# Side-chain replacements in a nanobody against a bacterial protein

The target was a bacterial polymerase beta nucleotidyltransferase domain-containing protein.

Target sequence: MPALDLPERHLHTLLALLKTHTPQAQVWAYGSRVNGKSHEGSDLDLVLRNPSNLSQDVPGWIELKQALQDSNLPMMVDVHQWSRLPQAFHANIEAGYVCLQV

Starting nanobody, numbered sequentially along the chain: EVQLVESGGGLVQAGGSLRLSCAASGFTVSSYYVGWYRQAPGKQRVVVASILRSGNTAYPDSVKGRFTISRDNAKNTVYLQMNSLKPEDTAVYYCAKPDSGNVHPSHWGQGTQVTVSS

All structures and binding effects described here were predicted by computation, and none is an experimental finding.

## 1. Y33I/R53K

In the binder's CDR1, Y33 rested against target P86, while R53 in CDR2 formed a salt bridge with target D43 and touched M76. Together, the replacements were predicted to destabilize the complex, so the starting nanobody remained the parent sequence.

The variant could not be placed reliably on the target. Losing the aromatic ring or arginine's broad charged group may have mattered, but their effects could not be separated.

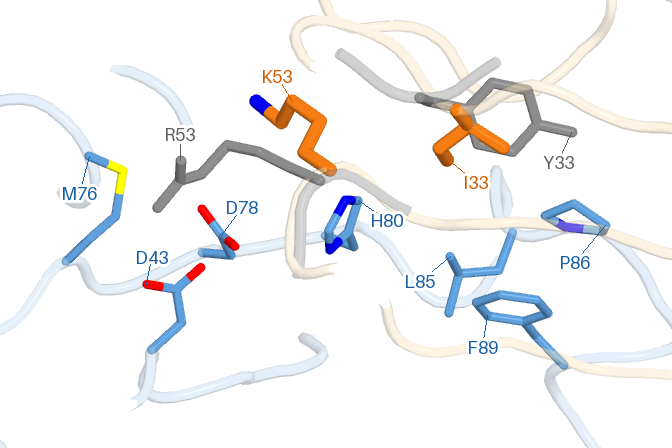
Y33I/R53K near target D43, M76 and P86, with old side chains in gray, new ones in orange and target residues in blue. The close-ups each come from a single predicted structure, whose polar contacts are dashed; the text goes by what most predictions agree on, which may be fewer bonds.

## 2. N56A

Binder N56, in CDR2, hydrogen-bonded to D45 on a target strand. Introducing alanine compromised the predicted affinity, and the replacement was dropped.

No dependable binding geometry emerged. Alanine presumably gave up the hydrogen bond while offering too little surface to compensate.

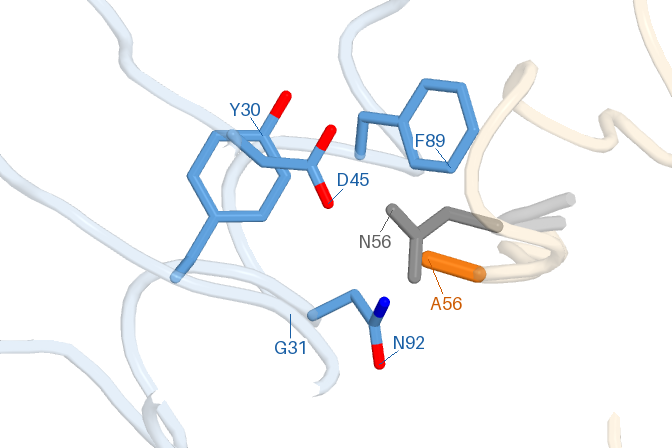
N56A beside target Y30, D45 and N92.

## 3. V103P

V103, in the binder's CDR3, lay against target R84 and L85. With proline, modelled binding came out far weaker than for the parent sequence, so valine stayed.

The new contacts were uncertain. Proline restricts the backbone and lacks an amide hydrogen, either of which could have disturbed the loop.

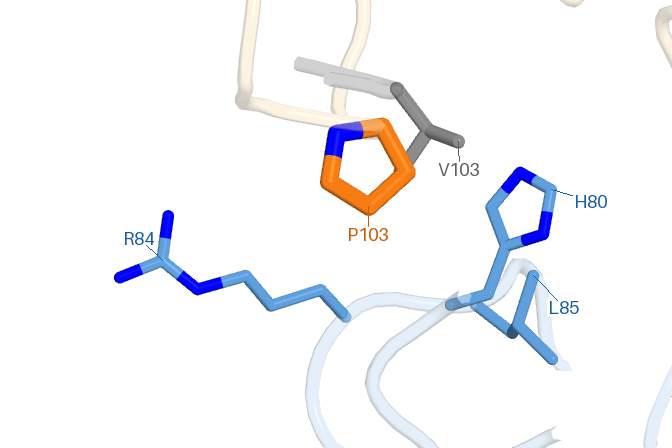
V103P near target H80, R84 and L85.

## 4. N56Y/Y59K

Both replacements fell in the binder's CDR2, where N56 hydrogen-bonded to target D45 and Y59 grazed target A88. The pair was predicted to be a large improvement and was carried into the parent sequence.

Y56 nestled against target loop residues Y30 and G31 and helix residues F89, N92 and I93, hydrogen-bonding to the backbone of the last two. Binder Y33 also gained contact with target F89, and binder R53 with target D78. K59 still only brushed A88. Tyrosine's combination of a broad ring and a polar tip plausibly explained the gain, although neither replacement was tried alone.

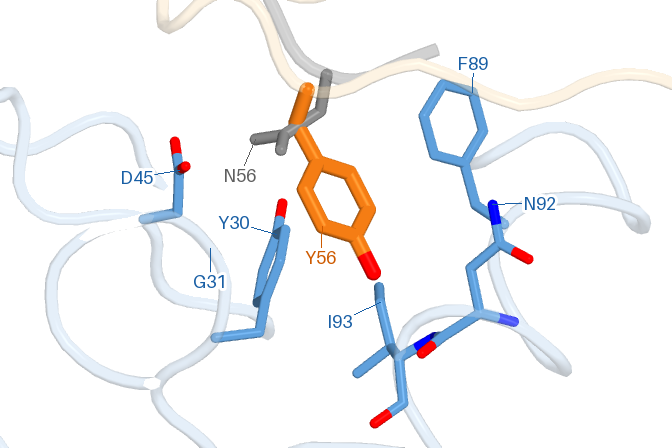
N56Y among target Y30, G31, D45, F89, N92 and I93.

## 5. A58Y

Binder A58, in CDR2, sat against the target helix at A88 and F89. After its replacement by tyrosine, computed binding was greatly reduced, and alanine was retained.

The model gave no trustworthy arrangement. A methyl group already reached the helix, so there was probably no room for a ring.

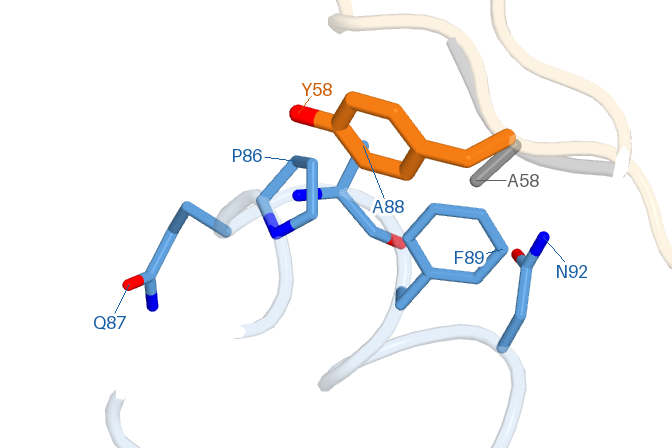
A58Y laid onto the parent's pose, near target A88, F89 and N92.

## 6. S54Y

S54, in the binder's CDR2, touched target D43 and hydrogen-bonded to D45. The tyrosine variant was predicted to associate far less readily than the parent sequence and was set aside.

Its placement was unresolved. Serine holds its hydroxyl close to the backbone, whereas tyrosine holds it much farther out, probably overshooting D45 and crowding the site.

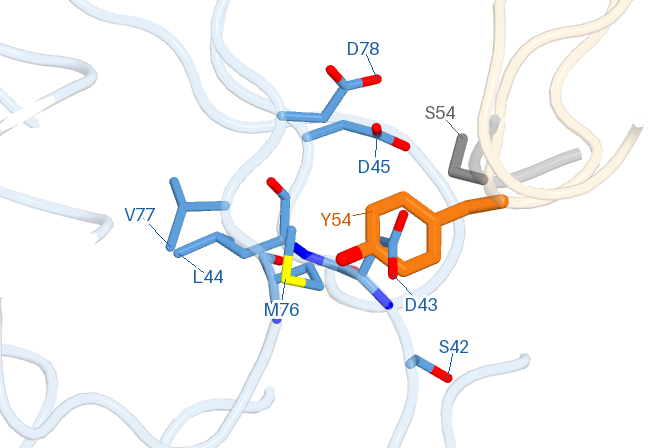
S54Y laid onto the parent's pose, near target D43, D45 and M76.

## 7. N102G

Binder N102, in CDR3, had no persistent contact with the target. Replacing it with glycine was predicted to stabilize the complex, and G102 joined the parent sequence.

G102 only skimmed target W61, K65 and H80, while binder V103 recovered contact with target L85. Glycine takes little space and tolerates unusual backbone angles, which may have let the loop settle more comfortably.

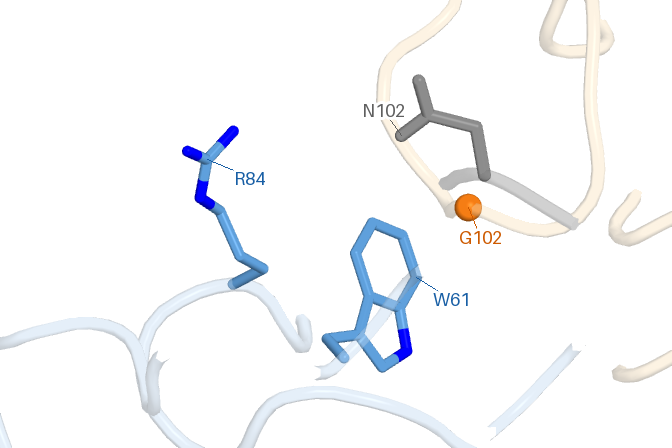
N102G near target W61 and R84.

## 8. G102V

Binder G102 made only glancing contact with target W61, K65 and H80. Introducing valine severely compromised the predicted affinity, so glycine was kept.

No reliable complex was obtained. Valine branches close to the backbone, and the result supported the idea that this position needed flexibility or minimal bulk.

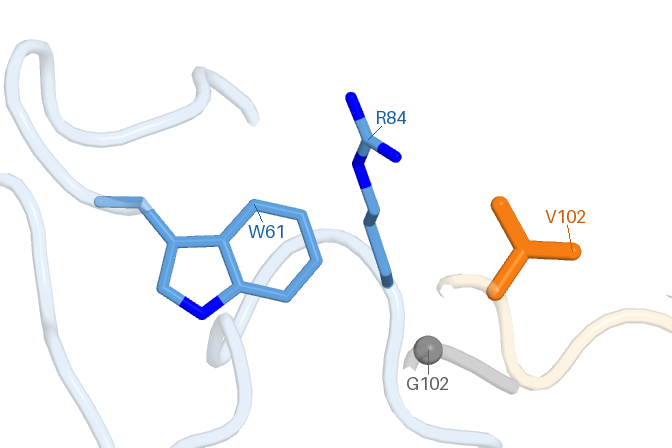
G102V near target W61 and R84.

## 9. Y56M

In the current parent sequence, binder Y56 contacted target Y30, G31, F89, N92 and I93 and hydrogen-bonded to the N92 backbone. With methionine, predicted binding came out weaker, and tyrosine stayed.

M56 preserved most of the packing but lost G31 and the hydrogen bond. Binder S54 also lost its contacts with target D43 and D45, suggesting that the rigid ring had helped position its neighbors.

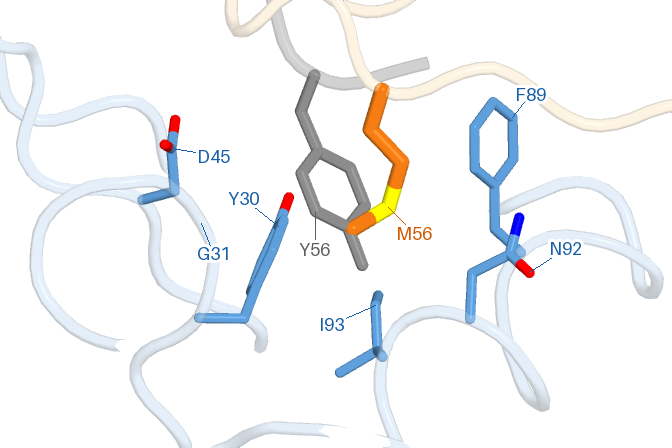
Y56M among target Y30, G31, F89, N92 and I93.

## 10. Y56F/G101S

Binder Y56 spanned the target's Y30 loop and F89 helix and bonded to the N92 backbone, while G101 in CDR3 lightly brushed target W61, K65, D78 and H80. The pair was predicted to be a major setback and was not adopted.

F56 kept the ring's packing partners but lost the hydrogen bond, and S101 formed one with target K65. The missing tyrosine hydroxyl, a less flexible CDR3, or both could have been responsible.

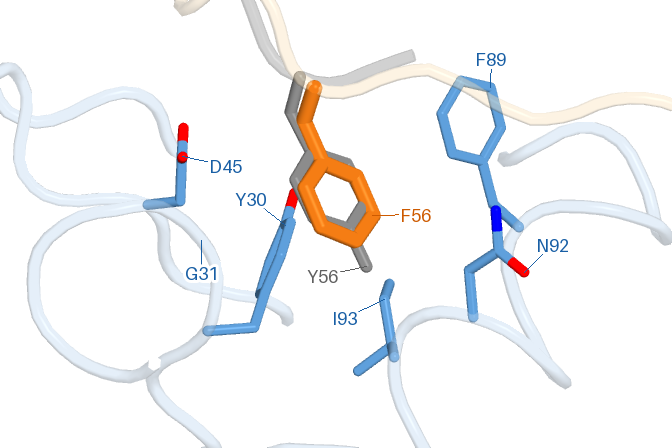
Y56F among target Y30, G31, F89, N92 and I93.

## 11. Y56W/G102Y

This variant enlarged binder Y56, seated between target Y30 and the F89 helix, and binder G102, which skimmed target W61, K65 and H80. Modelled binding after these replacements was sharply reduced, leaving the parent sequence unchanged.

Neither new ring could be located with confidence. Added bulk at 102 may have hurt, as with valine, but tryptophan could also have fitted poorly.

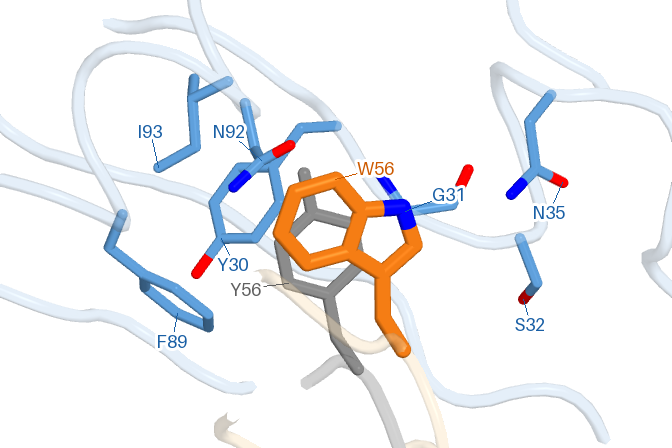
Y56W near target Y30, G31, F89 and N92.

## 12. S54I

Binder S54 lay against target D43 and shared a hydrogen bond with D45. The isoleucine variant was expected to associate much less readily than the parent sequence and was discarded.

Its contacts could not be established. A branched hydrocarbon cannot replace serine's hydrogen bond and would probably sit poorly beside acidic side chains.

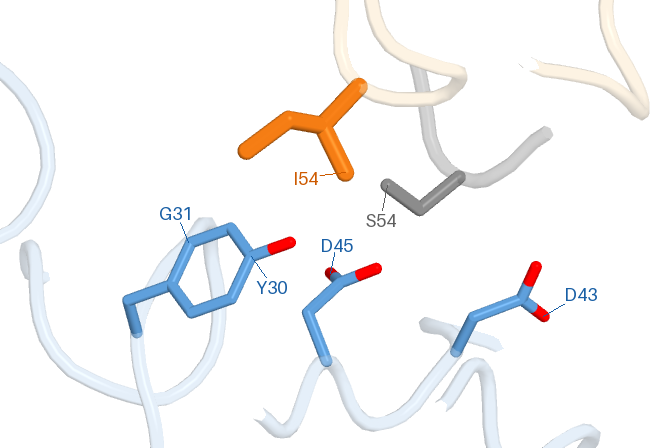
S54I beside target D43 and D45.

## 13. S54H/Y56T

Binder S54 engaged target D43 and D45, while binder Y56 covered the patch around target Y30, F89 and N92. The combined replacements were predicted to destabilize the complex greatly, and neither was kept.

The model did not settle on a bound arrangement. Histidine may have crowded the aspartates, and threonine was probably too short to cover tyrosine's patch, but their separate costs were unknown.

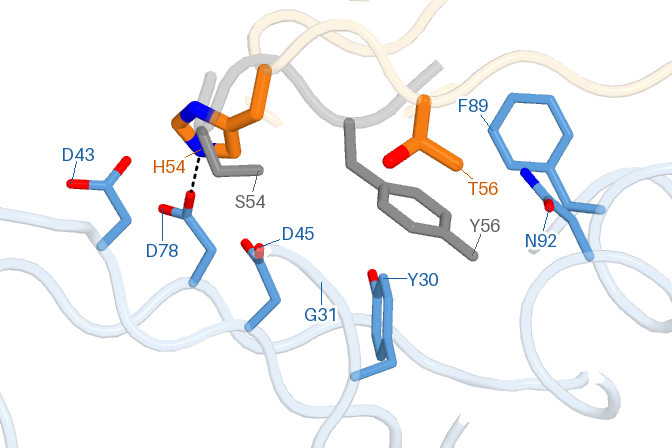
S54H/Y56T near target Y30, D43, D45, F89 and N92.

## 14. L52M

L52, in the binder's CDR2, fitted against the rings of target Y30, H80 and F89. Introducing methionine lowered the computed affinity, so leucine remained.

M52 kept those partners and also reached target L85, so the contacts did not explain the loss. Ordering a more flexible side chain may have carried a cost.

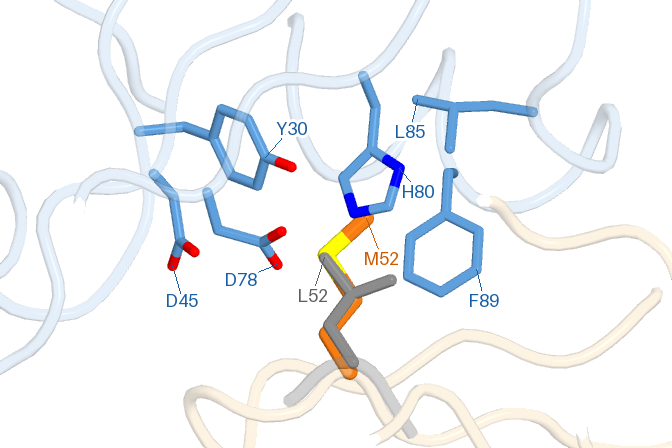
L52M among target Y30, H80, L85 and F89.

## 15. H104E

Binder H104, in CDR3, made no lasting contact with the target. With glutamate, predicted binding came out stronger than for the parent sequence, and the replacement was carried forward.

E104 formed a salt bridge with target R84, the helix residue that binder V103 already touched. Giving this arginine an oppositely charged partner probably accounted for the gain.

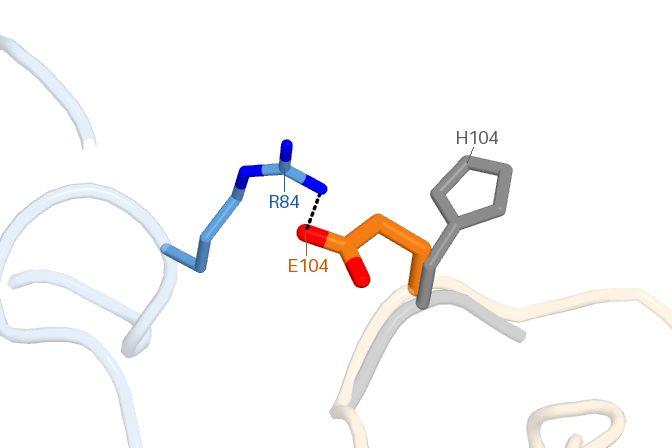
H104E beside target R84.

## 16. S54R

Binder S54 still touched target D43 and hydrogen-bonded to D45. Arginine was predicted to be a large setback, and serine was retained.

No credible placement was found. Although a positive charge might seem suited to the aspartates, arginine was probably too large, like the other replacements tried here.

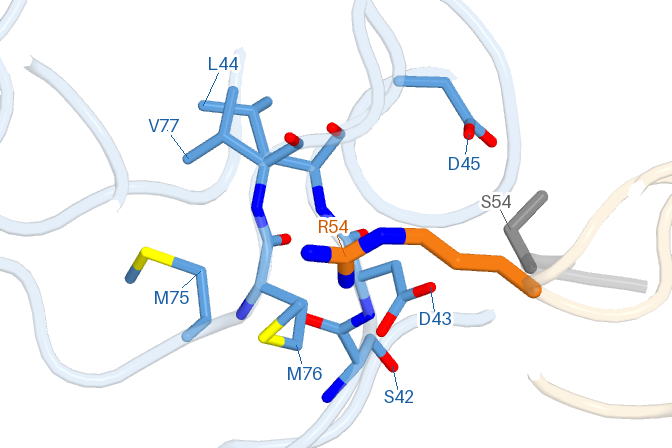
S54R laid onto the parent's pose, near target D43, D45 and M76.

## The final design and what the predictions favored

The best design carried N56Y/Y59K/N102G/H104E. It had a confidently modelled interface and was predicted to bind far better than the starting nanobody.

Final sequence: EVQLVESGGGLVQAGGSLRLSCAASGFTVSSYYVGWYRQAPGKQRVVVASILRSGYTAKPDSVKGRFTISRDNAKNTVYLQMNSLKPEDTAVYYCAKPDSGGVEPSHWGQGTQVTVSS

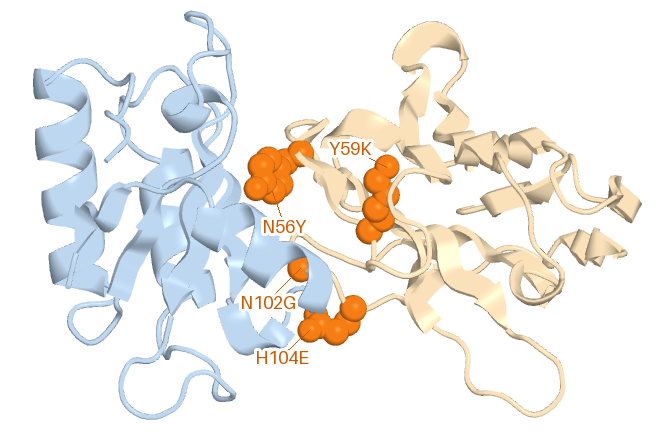
The whole final complex, with the target in pale blue, the binder in pale orange and side chains that differ from the start as orange spheres.

The predictions favored an interface carried mainly by the binder's CDR2. Tyrosine at 56 supplied a ring to span the target's Y30 loop and F89 helix, along with a hydrogen bond to the backbone. Binder Y33, S50, L52 and A58 also gathered around target F89, with leucine preferred to methionine at 52 and a small side chain favored at 58. The backbone of binder T57 bonded to target N92. At the target's acidic D43 and D45, the favored binder offered arginine at 53 and a small, hydrogen-bonding serine at 54.

In CDR3, the predictions favored glycine at 102, valine at 103 against target R84 and L85, and glutamate at 104 to pair with R84. They argued against larger side chains at binder positions 54, 58 and 102, proline at 103, and giving up the tyrosine at 56.